The hard part of this site is that it asks for two kinds of chemistry at once. The target, a YwbE family protein, shows a patch crowded with lysines and arginines, yet beside them lies a loop with a phenylalanine, a proline and histidines. A binder has to answer the positive charge and also cover the greasier surface. The binder here is a nanobody, changed step by step, with each mutant built on the best design so far. All the structures and outcomes below are computed predictions, not laboratory measurements: a model generates each interface and a score ranks it. Whether any of these designs really binds is unknown.

Target: MSLEARAGTEPKRSGTEAEAIGSRRSMDGKNRKDIKPGMKVEIILKRDQKTGKLTEGVVKEILTNSSFHPHGIKVRLADGQVGRVARIVG

Starting nanobody: QVQLQESGGGLVQAGGSLRLSCAASGSTFSELIMGWYRQAPGKQRELVAHSAIDSNTYYADSVKGRFTISRDNAKNTVYLQMNSLKPEDTAVYYCNAEEEGSDGRDEDYWGQGTQVTVSS

The two are predicted to dock like this:
Amino acid sequence: MSLEARAGTEPKRSGTEAEAIGSRRSMDGKNRKDIKPGMKVEIILKRDQKTGKLTEGVVKEILTNSSFHPHGIKVRLADGQVGRVARIVG
Amino acid sequence: QVQLQESGGGLVQAGGSLRLSCAASGSTFSELIMGWYRQAPGKQRELVAHSAIDSNTYYADSVKGRFTISRDNAKNTVYLQMNSLKPEDTAVYYCNAEEEGSDGRDEDYWGQGTQVTVSS
């Protein structure tokens, strides 16, 4: 939510080869090892699955046991809300 | 509590097709996330296809364009249509159901598996 305003300017890519894909995989919240309690994430709540609305919060607990989940690792946030991670913020 | 029974496996020549079925019982089917995994001898079980409640699907890159997951809520059954089969698709195929536990955790249930063998 807090990063919506932007000019549409794209940084020039000269000199850098293939950096983009790897970073997005580590930030997409599908790999359990990339998520730890205390991290800031954006999740999709069950009620928001059709809209894709994101809810920001701090991870309290990881609720998915598998190392990979195609729809996102399920977490409980510090405020008690539960959903699947769509993006790791920090 | 969720019980899964796969069927439809068998021997097929490369290029052929099979349709796997998985009947689910013991829970409200429309609330389950259903998936198909496979395991070849000596390899780890791998995700093949996954269907969320809202018909969002996921396919492993190795099967995209050849395999299709679908559901029939009236029959409590999920299907895997496998076309253009290759010898490397040979594996035991497992149905998976994922249910939200009382504490919000992912709870996974597995069928017994059905053998698919693709001959060249």

Numbering runs sequentially along each chain, not by an antibody scheme. In the starting model, the binder's CDR3 acids E98, E100 and D106 face target H69, K74 and R84, while binder L47 and Y58 cover target F68 and P70.

The first mutant carries D106W, in CDR3. It is far inferior by the score, so D106 stays. That aspartate forms salt bridges with target K74 and R84 and hydrogen bonds with L63 and T64; with W106 the model finds no credible pose. Probably the bulky, uncharged tryptophan cannot replace the acid between two basic residues.

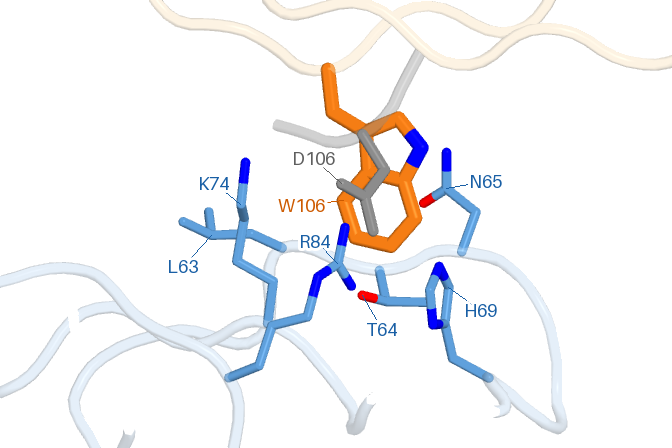
D106W in close-up, old side chain gray, new one orange and target residues blue, including L63, T64, K74 and R84. Throughout, dashed lines are the polar contacts of just the one model drawn; the text follows the consensus of the predictions, so the two can differ.

Next comes D103K/G104L, also in CDR3. This mutant is far inferior by the score and is dropped. Before the edits, the backbones of D103 and G104 hydrogen-bond to target R76 and K74; afterwards no trustworthy pose remains. Placing a lysine near those basic residues is a likely problem, but the pair can't be separated, and the leucine may share the blame.

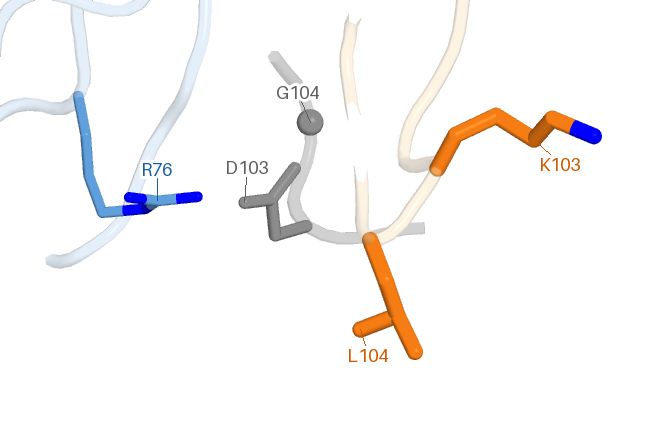
D103K/G104L laid onto the earlier design's pose, with target R76 drawn.

G104R changes the glycine position alone. The mutant is inferior by the score, and G104 is kept. The backbone hydrogen bond to target K74 survives, but binder H50 loses its contacts with H71, and E100 loses its salt bridge with K74. The arginine's size and positive charge both plausibly disturb this basic neighborhood.

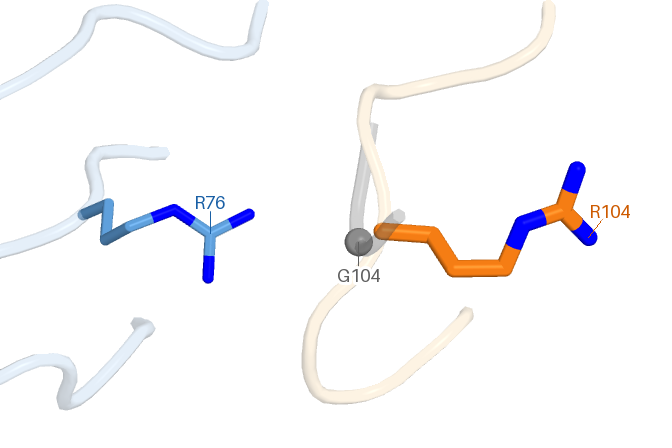
G104R in close-up, with target R76 drawn.

A52L/I53F moves to CDR2. This mutant is superior by the score and becomes the best design so far. A52 touches only target H71; L52 reaches both Q49 and H71, and its backbone hydrogen-bonds to H71. I53 has no steady contact, whereas F53 lies against K46. The pose shifts, and D106 gives up its contacts with L63 and T64. The larger side chains probably repay that loss with added contact surface, though the pair doesn't show which edit matters more.

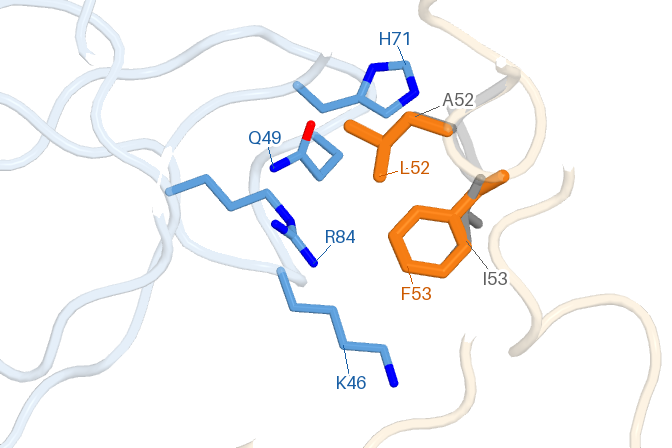
A52L/I53F, with the old binder laid onto the new pose and target K46, Q49, H71 and R84 drawn.

F53W then exchanges one aromatic for another. The mutant is level with the best design so far by the score, and F53 is retained. Both side chains rest against target K46, so the simplest inference is that the larger ring adds nothing useful here.

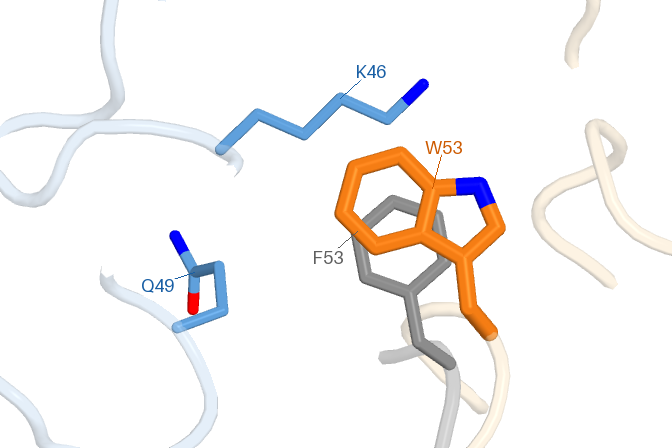
F53W in close-up, with target K46 and Q49 drawn.

L52F puts an aromatic at the neighboring CDR2 position. It is inferior by the score, so L52 stays. F52 still touches target Q49 and H71 and adds R84, and D106 recovers its contacts with L63 and T64. But the pose shifts: the backbone hydrogen bond from position 52 to H71 disappears, as do F53's contact with K46 and E98's packing against H69. The bulkier ring may simply fit less well than leucine.

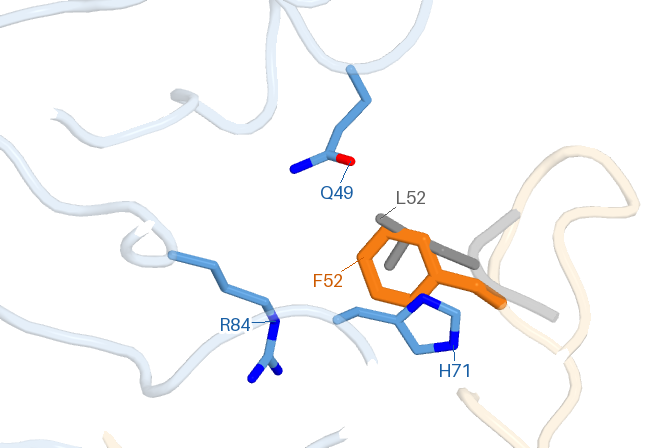
L52F in close-up, with target Q49, H71 and R84 drawn.

T57D/Y58D changes the end of CDR2. This mutant is far inferior by the score and is not carried forward. T57 only grazes target H71, while Y58 lies against F68 and P70; with both aspartates, no reliable pose emerges. A small charged side chain is a poor substitute for an aromatic ring on that greasy surface, which likely explains part of the drop. T57D's share remains unknown.

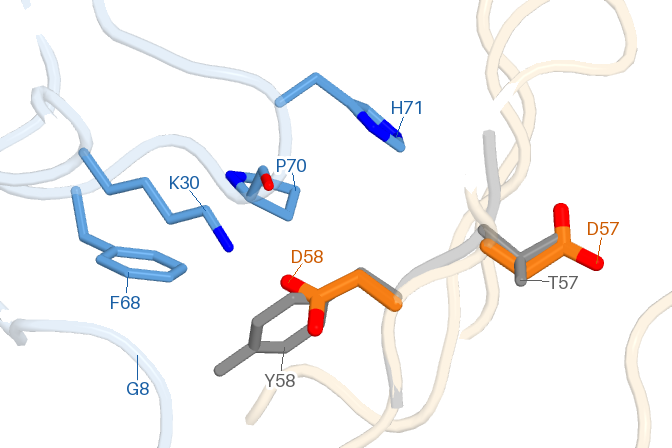
T57D/Y58D laid onto the earlier design's pose, with target K30, F68, P70 and H71 among the residues drawn.

E98R reverses a charge in CDR3. The mutant is far inferior by the score, and E98 is kept. The glutamate hydrogen-bonds to target H69 and packs against it; the arginine version has no dependable pose. With target R84 close by, repulsion between like charges is a reasonable inference.

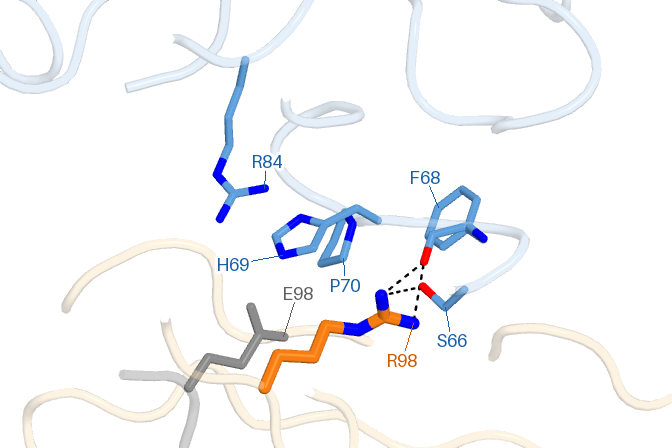
E98R in close-up, with target H69, P70 and R84 among the residues drawn.

F53D returns to CDR2. This mutant is superior by the score and becomes the best design so far, now with L52 and D53. The phenylalanine's contact with target K46 goes, the pose shifts, and D53 hydrogen-bonds to Q49. A small, polar acid probably suits this polar, basic corner better than a ring does.

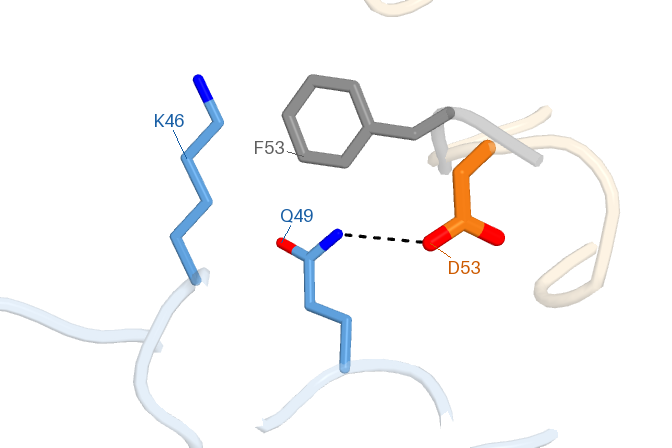
F53D in close-up, with target K46 and Q49 drawn.

E99R changes a CDR3 residue with no steady target contact. The mutant is inferior by the score, and E99 stays. R99 makes no steady contact either, but the pose shifts and D53 loses its hydrogen bond to target Q49. The contacts don't fully explain the result; adding positive charge to a binder facing a basic patch may contribute.

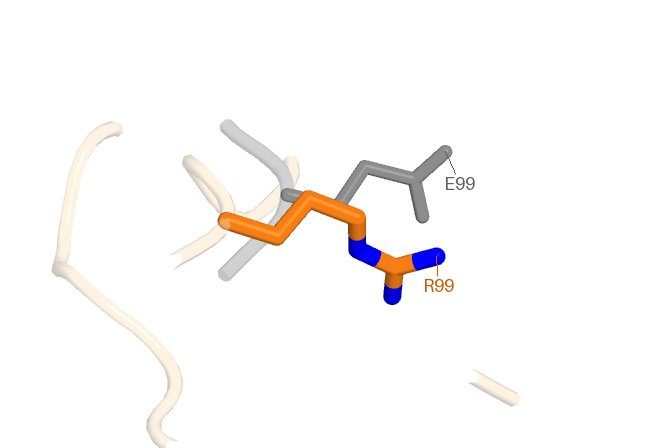
E99R in close-up, with no target residue near enough to be drawn.

D54V sits beside D53 in CDR2. By the score this mutant is level with the best design so far, and D54 is kept. Neither side chain holds a steady target contact, which fits the flat outcome. The pose does shift, and D53 loses its bond to target Q49, so that one bond doesn't decide the ranking by itself.

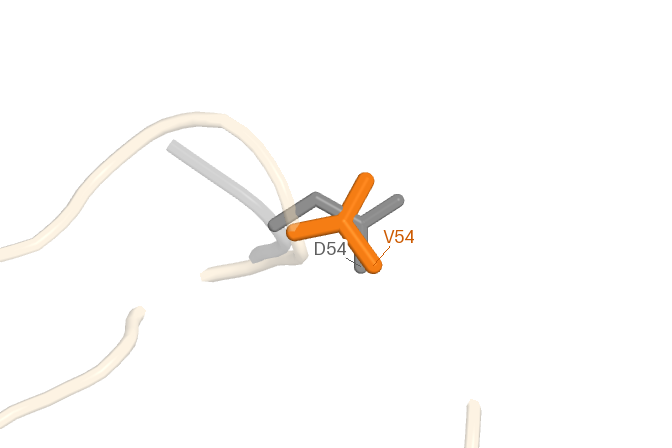
D54V in close-up, with no target residue near enough to be drawn.

D108P lies near the end of CDR3. It is superior by the score, and P108 joins L52 and D53 in the best design so far. Position 108 holds no steady contact with the target before or after. Elsewhere, L47 now packs against target F68, Y58 reaches K30, and R105's side chain hydrogen-bonds to the backbone of L63. Proline is rigid, so it may help hold the loop in a favorable shape, but the contacts can't prove that.

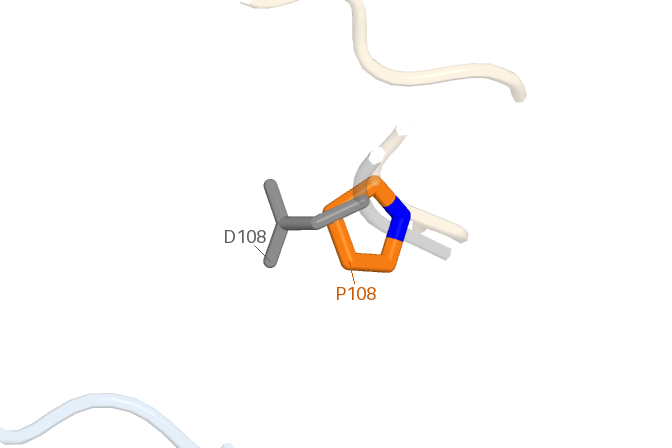
D108P in close-up, with no target residue near enough to be drawn.

S30G/D54V pairs a CDR1 edit with the CDR2 one, now alongside P108. The mutant is level by the score, and neither edit is carried forward. Neither position has a steady target contact in either version, so little change is unsurprising.

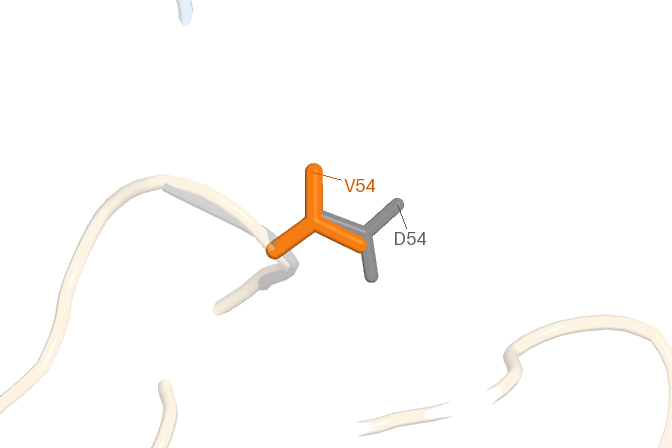
The D54V part of S30G/D54V, with no target residue near enough to be drawn.

D54V alone is then tried in the same background. It too is level by the score, and D54 remains. L47 loses its contact with target F68 and D53 its bond to Q49, yet the predicted ranking hardly moves. The contacts don't say what compensates.

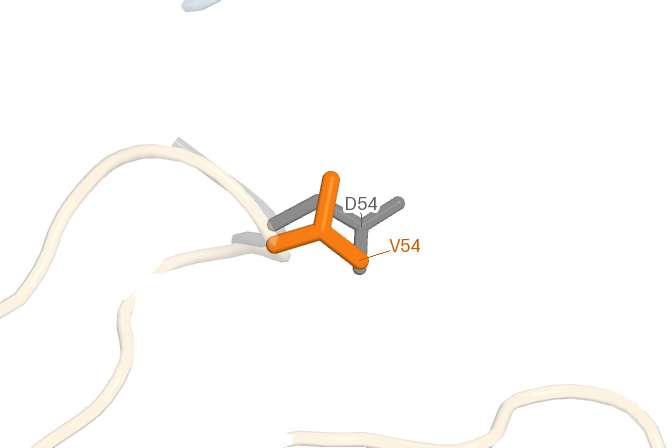
D54V, with the old binder laid onto the new pose and no target residue near enough to be drawn.

Y58S changes the CDR2 tyrosine alone. This mutant is inferior by the score, so Y58 stays. The tyrosine packs against target K30, F68 and P70; the serine merely brushes P70 and H71. L47's contact with F68 and D53's bond to Q49 vanish too. Serine is probably too small to cover this surface.

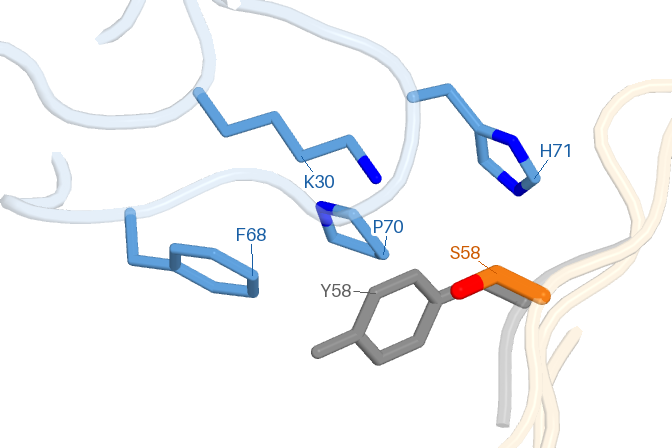
Y58S in close-up, with target K30, F68, P70 and H71 drawn.

I33R/D53N combines CDR1 and CDR2 edits. The mutant is inferior by the score and is set aside. I33 lightly touches target H71 and R84, whereas R33 sits near K46, K74 and R84, all positively charged. N53 keeps the hydrogen bond to Q49, and L52 gains R84, but contacts by L47, Y58 and E98 are lost. Charge repulsion at R33 is the likelier culprit, though the edits weren't separated.

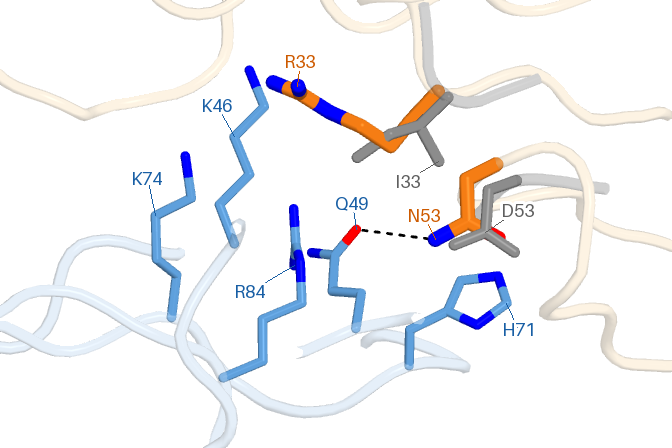
I33R/D53N in close-up, with target K46, Q49, H71, K74 and R84 drawn.

The overall best is therefore the starting nanobody with A52L, I53D and D108P, far superior to the start by the score.

Final nanobody: QVQLQESGGGLVQAGGSLRLSCAASGSTFSELIMGWYRQAPGKQRELVAHSLDDSNTYYADSVKGRFTISRDNAKNTVYLQMNSLKPEDTAVYYCNAEEEGSDGRDEPYWGQGTQVTVSS

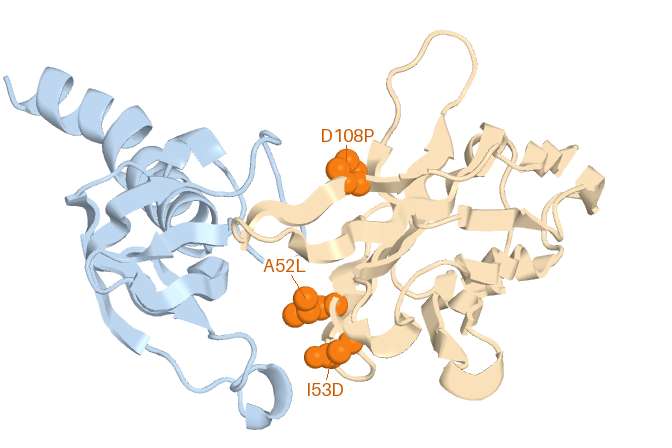
The whole final complex, target pale blue and binder pale orange, with the side chains that differ from the start as orange spheres.

What do the predictions favor against this target? First, acids in CDR3 facing the basic patch: E98 at H69, E100 at K74, and D106 between K74 and R84. Arginine at 98 and tryptophan at 106 are both heavily penalized. R105 is the useful exception, because it pairs with an acid, target E61. Keep G104 small; arginine there scores worse, and leucine fails alongside D103K.

Second, keep a broad aromatic at 58 over K30, F68 and P70; serine is worse, and aspartate fails together with T57D. At 52, leucine is preferred to phenylalanine, while its gain over alanine was seen only with I53F. At 53, a small polar acid beats phenylalanine, which only ties with tryptophan; asparagine keeps the bond to Q49, but was tried only with I33R.

Finally, avoid adding positive charge near the target's lysines and arginines, and don't dismiss positions without contacts: 54 tolerates valine, but edits at 99 and 108 both shift the ranking.